Biochemist: The target is the DnaA N-terminal domain-containing protein from Caldibacillus debilis.

Target sequence: MAVAETEWKDIWQELESLKRENKYLRNLLDVTLDKVVEIERRINRVEEKVNPGLELYYRENKGIGYAGKYNFEQIDESARELIKSLFYEAAKKISSPSFETWFTGTITDARLTEDLLIIYANNDFGRDWLETNYSDLIHEIVAKFLQREVQIQFVMDR

Starting minibinder: PSDEEVLRALMKLIADEAEGIFQKFLRDGLSEEEVEELIAEAAAYLMELVSKVKNPEIKNFLARLVVSLLGDVLFDARKILNQ

Co-folded model of the target and the binder:
């Protein structure tokens, strides 16, 4: 299974590389054949989608009701100030898309006891991504805020 | 291929594309504008691949990943260029 999965991933990567090159050449041809107005229209729609559409995209992809501002009242009282500090510091250290995707768009609650901080996520992919890629950053910020180390667990909010 | 195989393959492809742009920036001394151009090309390509994913939860996650990782490349490049 693991060996076959690795070989399959290598084949998949080769196929995707060929599709990437074909796509790139096809896009260049389309640009050459298409009128400048059409290209500008596509670019303008992407720009519109990036600004107001990022909030709509995050709302559709992060759950019902998200509109850009994070509601810290949803965070348990035990951890509310800690999470405010975590978000403030994390936002300075990672890109805005990453912060909005993995922090404000993923974290829904947190609870702090003396030795344990539990962070709740609204989806399993986001939970796993937080734990795998942001655990060290979160530990650093939390330890600085609390002036001690605590255990941190990432769990689903369900 | 299974949904899990599609997820893992595309996650790796997305991560490798983002890392490749950043390493090229470091190696070749690219300007911010050159990094933006590479990001735009990668975004168009990766989002088209993601659009073909049938499972909506996986599609949504991969789309978020594309935006996050390419945004990180630009963020990190700007930090170096502004130092």
């Amino acid at each position: 299974m693991a060996v076959a999965e690795t070989e399959w991933k290598d084949i998949w990567q080769e196929l995707e590389s060929l599709k990437r090159e074909n796509k790139y050449l096809r896009n260049l041809l389309d640009v050459t054949l298409d009128k400048v107005v059409e290209i500008e229209r596509r670019i303008n729609r992407v720009e519109e989608k990036v600004n107001p559409g990022l909030e709509l995209y995050y709302r559709e992809n992060k759950g019902i009701g998200y509109a850009g501002k994070y509601n810290f009242e949803q965070i348990d009282e035990s951890a509310r100030e800690l999470i405010k500090s975590l978000f403030y510091e994390a936002a300075k250290k990672i890109s805005s898309p990453s912060f909005e995707t993995w922090f404000t768009g993923t974290i829904t609650d947190a609870r702090l006891t003396e030795d344990l901080l539990i962070i709740y996520a609204n989806n399993d992919f986001g939970r796993d991504w937080l734990e795998t890629n942001y655990s060290d950053l979160i530990h650093e910020i939390v330890a600085k805020f609390l002036q001690r180390e605590v255990q941190i667990q990432f769990v689903m909010d369900r | 291929p299974s949904d899990e195989e599609v997820l893992r393959a595309l996650m790796k492809l997305i991560a490798d594309e983002a890392e490749g742009i950043f390493q090229k920036f470091l190696r070749d001394g690219l300007s911010e504008e050159e990094v933006e151009e590479l990001i735009a090309e990668a975004a168009a390509y990766l989002m088209e691949l993601v659009s073909k994913v049938k499972n909506p939860e996986i599609k949504n996650f991969l789309a978020r990943l594309v935006v996050s990782l390419l945004g990180d490349v630009l963020f990190d490049a700007r930090k170096i260029l502004n130092q």

Structural biologist: Every structure and binding outcome here is a computational prediction, not an experimental measurement.

Biochemist: Binder I58, in helix 3, rests against target F125. Would you predict a stronger or weaker binder with I58V?

Structural biologist: Weaker, so the starting design stays. No reliable bound arrangement emerges. Valine is one carbon smaller and may cover the aromatic ring less well.

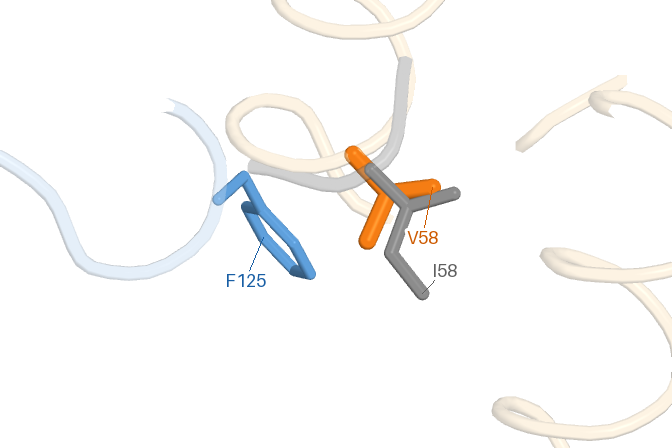
I58V overlaid on the earlier pose near target F125, with the old side chain gray, the new one orange and target residues blue. Only one of the repeated predictions is pictured each time, with dashes for its possible hydrogen bonds; the text follows the consensus of the predictions, so the two can differ.

Biochemist: In helix 3, R64 hydrogen-bonds to target T106 and the T101 backbone, while L65 lies against target W129. Do R64E and L65E together improve predicted binding?

Structural biologist: No, it declines sharply, and the binder cannot be placed with confidence. Glutamate probably replaces neither arginine's hydrogen-bond donors nor leucine's hydrophobic surface, though I cannot separate the two effects.

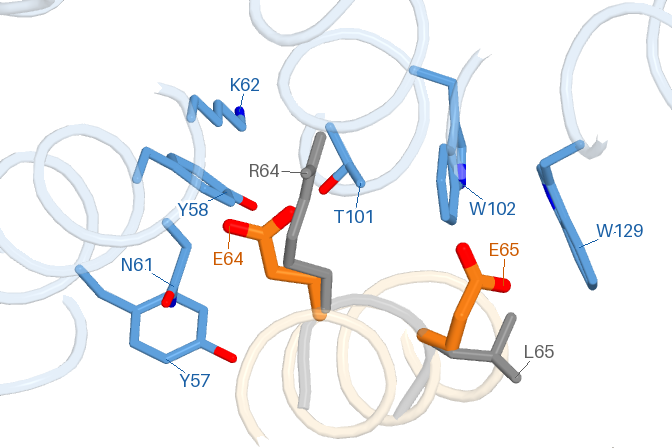
R64E and L65E on the earlier pose, with target residues including N61, T101 and W129.

Biochemist: A63, also in helix 3, has no consistent target contact. Would you expect A63R to destabilise the complex?

Structural biologist: Yes, likely severely. There is no dependable model of the complex, but arginine may be too bulky for a position so near the binding face.

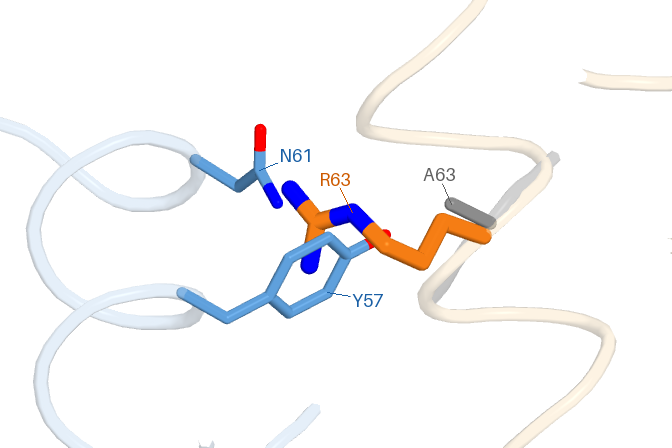
A63R on the earlier pose, beside target Y57 and N61.

Biochemist: Further along that helix, G71 grazes target S95 and P97, and F75 packs against target K93, I94 and S95. Is a variant with G71T and F75S predicted to be stronger or weaker?

Structural biologist: Much weaker, with no convincing docked position. Serine gives up the aromatic surface and threonine may crowd the target; either or both could be responsible.

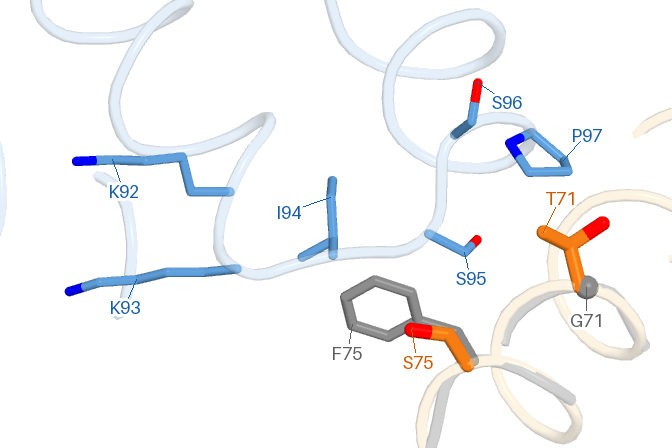
G71T and F75S on the earlier pose, with target K92 through P97.

Biochemist: E17, in binder helix 1, makes no lasting target contact. Does E17N improve predicted binding over the best design so far?

Structural biologist: No, it declines, and the placement becomes uncertain. The contacts do not explain this, although asparagine generally favors helices less than glutamate does.

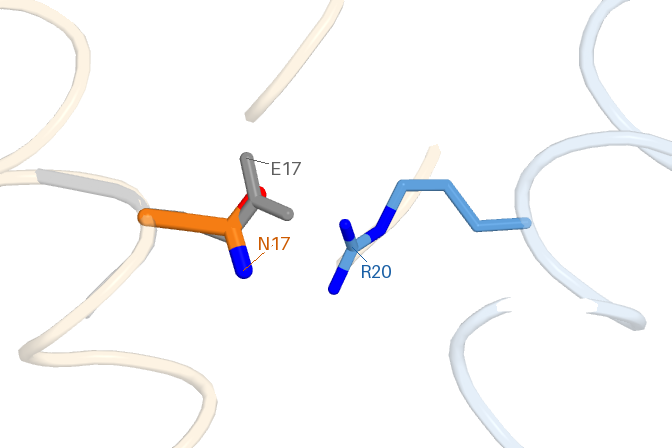
E17N on the earlier pose, near target R20.

Biochemist: L69, in helix 3, only brushes target W129. Would you expect L69K to destabilise the complex?

Structural biologist: No, the complex is likely stabilised, and this becomes the best design so far. The binder shifts and K69 packs against W129. Lysine's long chain may lie along the indole, whose electron-rich face also suits a positive charge.

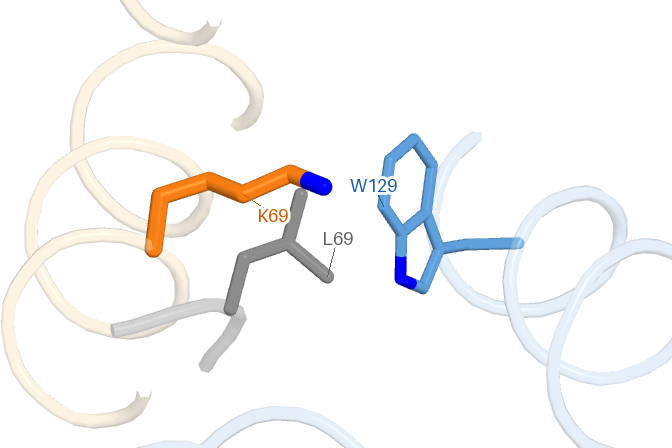
L69K beside target W129.

Biochemist: With K69 in place, consider G71L, at the helix 3 glycine that skims target S95 and P97. Stronger or weaker?

Structural biologist: Predicted to be much weaker, with no trustworthy bound structure. Both variants that enlarge G71 fare badly, suggesting little room for a side chain.

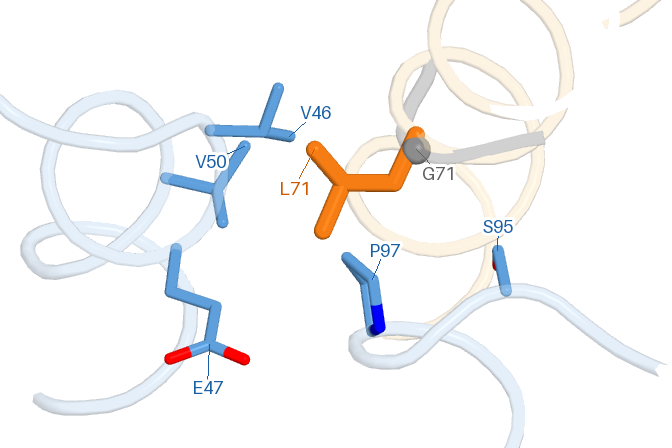
G71L on the earlier pose, with target V46, E47, V50, S95 and P97.

Biochemist: Binder L49, in helix 2, has no regular partner on the target. Does L49K improve predicted binding?

Structural biologist: Yes, so it is carried forward with L69K. The binder repositions, but K49 also lacks a steady target contact, so the benefit is presumably indirect.

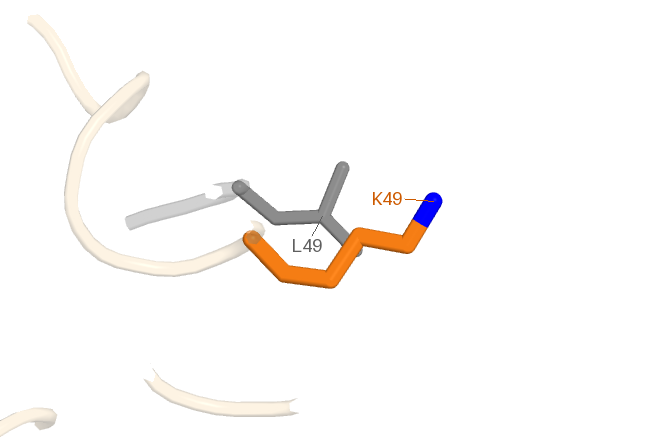
L49K, with no target residue close enough to draw.

Biochemist: Would you expect I58A, at the helix 3 isoleucine resting on target F125, to destabilise this complex?

Structural biologist: Yes, it is likely destabilised, so I58 stays. The binder moves, and alanine scarcely reaches F125. As with valine, a smaller side chain seems to supply too little hydrophobic surface.

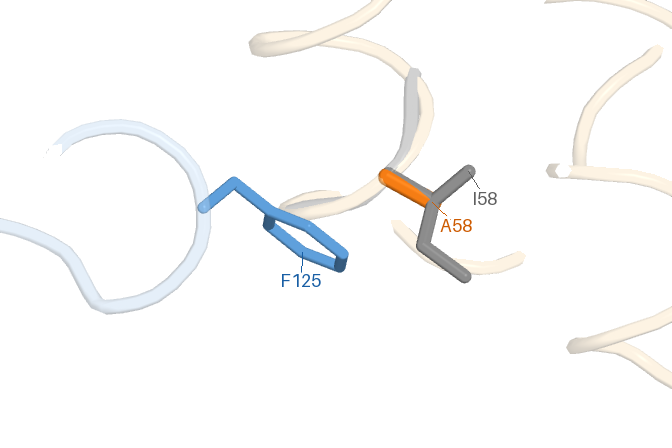
I58A near target F125, with the old binder overlaid on the new pose.

Biochemist: F75H changes the helix 3 ring lying against target K93, I94 and S95. Would you predict stronger or weaker binding?

Structural biologist: Much weaker, and no clear binding mode remains. Histidine is aromatic but smaller and more polar, so this patch appears to prefer phenylalanine's hydrophobic ring. That also fits the variant containing F75S.

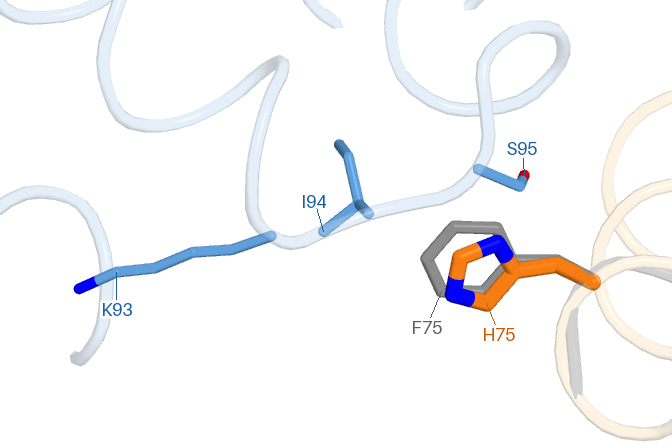
F75H on the earlier pose, with target K93, I94 and S95.

Biochemist: A40, in helix 2, has no steady target contact, whereas S68, in helix 3, hydrogen-bonds to target S98 and W102 and nestles against W102. Do A40Y and S68N together improve predicted binding?

Structural biologist: No, it falls steeply, leaving the binder's position unresolved. Asparagine may not fit serine's hydrogen-bond geometry, but the tyrosine could also contribute.

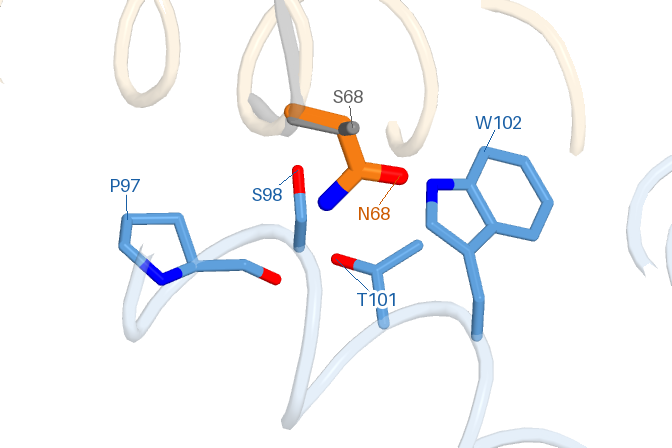
S68N on the earlier pose, with target P97, S98, T101 and W102.

Biochemist: A43, in helix 2, lacks a consistent contact, and V67, in helix 3, lightly touches target P97 and T101. Would you expect A43R with V67I to destabilise the complex?

Structural biologist: No, it is likely greatly stabilised, and both mutations join the best design so far. In a shifted pose, R43 hydrogen-bonds to the backbone of target P52 and packs against G53 and L54, while I67 meets target Y57. Binder M47 and V50 also reach target L56, and binder K59 reaches target E60. Arginine's reach and isoleucine's extra carbon plausibly broaden the interface, but neither can be credited alone.

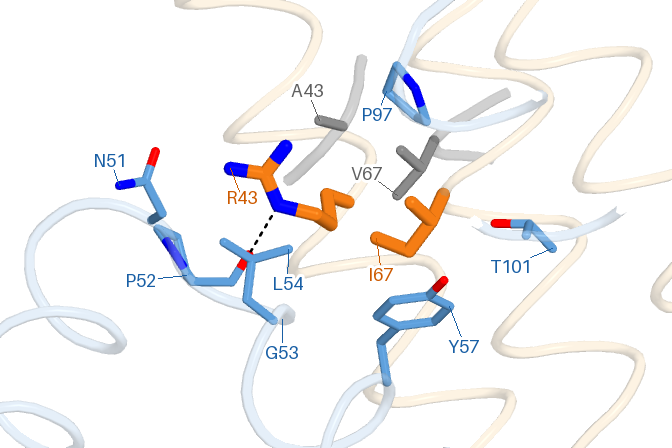
A43R and V67I, with target residues including P52, G53, L54 and Y57.

Biochemist: S68 in helix 3 still hydrogen-bonds to and packs against target S98 and W102. With S68E, is the binder stronger or weaker?

Structural biologist: Far weaker in the prediction, with no reliable placement. Glutamate probably forces bulk and charge into a snug polar site. Limited space would fit the S68N variant too.

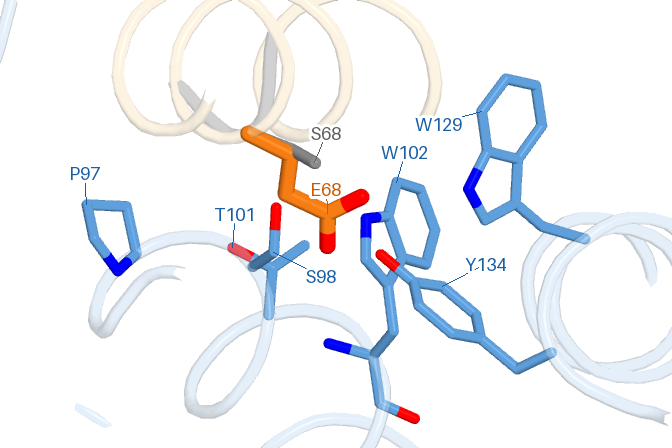
S68E on the earlier pose, with target residues including S98, W102 and W129.

Biochemist: M47, in helix 2, now sits against target G53, L56 and Y57. Does M47Y improve predicted binding?

Structural biologist: No, it is on a par, so methionine stays. The binder shifts, and tyrosine finds no steady contact. R43 loses its packing with target G53 and L54, as does binder V50 with target L56. The contacts do not explain why this costs so little.

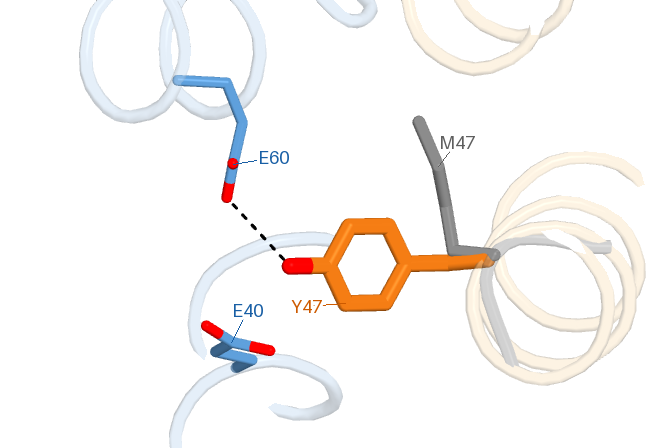
M47Y with target E40 and E60, the old binder overlaid on the new pose.

Biochemist: Would you expect M47V, replacing that same methionine against target G53, L56 and Y57, to destabilise the complex?

Structural biologist: No, stability likely stays about the same, and M47 is kept. Valine makes no lasting contact. Binder R43, V50 and K59 lose their packing with target G53, L56 and E60 respectively, while I67 gains target Y58. Both replacements suggest that this part of the interface is adaptable.

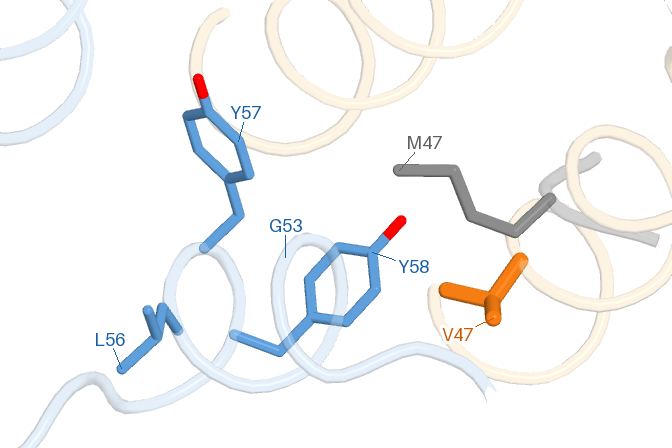
M47V with target G53, L56, Y57 and Y58.

Biochemist: Which design is best overall?

Structural biologist: The one carrying A43R, L49K, V67I and L69K. It is predicted to bind far better than the start, with a confidently modelled interface.

Its sequence: PSDEEVLRALMKLIADEAEGIFQKFLRDGLSEEEVEELIAEARAYLMEKVSKVKNPEIKNFLARLVISKLGDVLFDARKILNQ

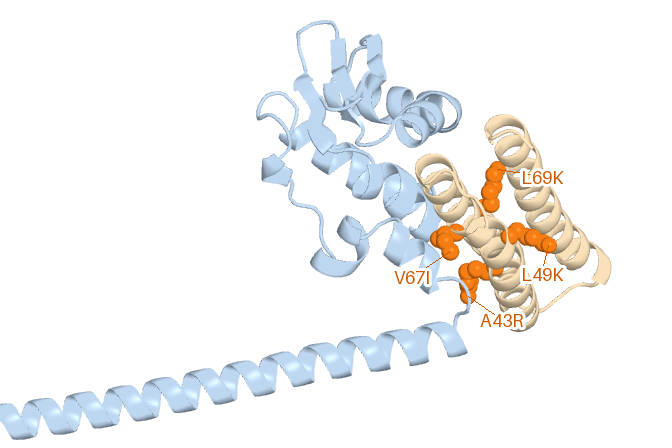
The whole final complex, with the target pale blue, the binder pale orange and the side chains from A43R, L49K, V67I and L69K as orange spheres.

Biochemist: What does this target want from a binder?

Structural biologist: The predictions favor a helix 3 that covers the target's aromatic residues: isoleucine at 58 against F125, and lysine at 69 alongside L65 against W129. Binder F61 touches both rings and W102, though no variant tests it.

They also favor a small hydrogen-bonding serine at 68 for target S98 and W102, glycine at 71, and phenylalanine at 75 against target K93 to S95. Binder R64 hydrogen-bonds to target N61, T106 and nearby backbone, and the unvaried D72 to target S95 and S98. Arginine at 43 with isoleucine at 67 is favored as a pair, extending the interface over the target's P52 to Y57 region. Lysine at 49 helps without steady contact, and position 47 tolerates tyrosine or valine.

The predictions disfavor shrinking binder position 58, adding bulk at 63, 68 or 71, making 75 more polar, placing glutamates at both 64 and 65, or putting asparagine at 17.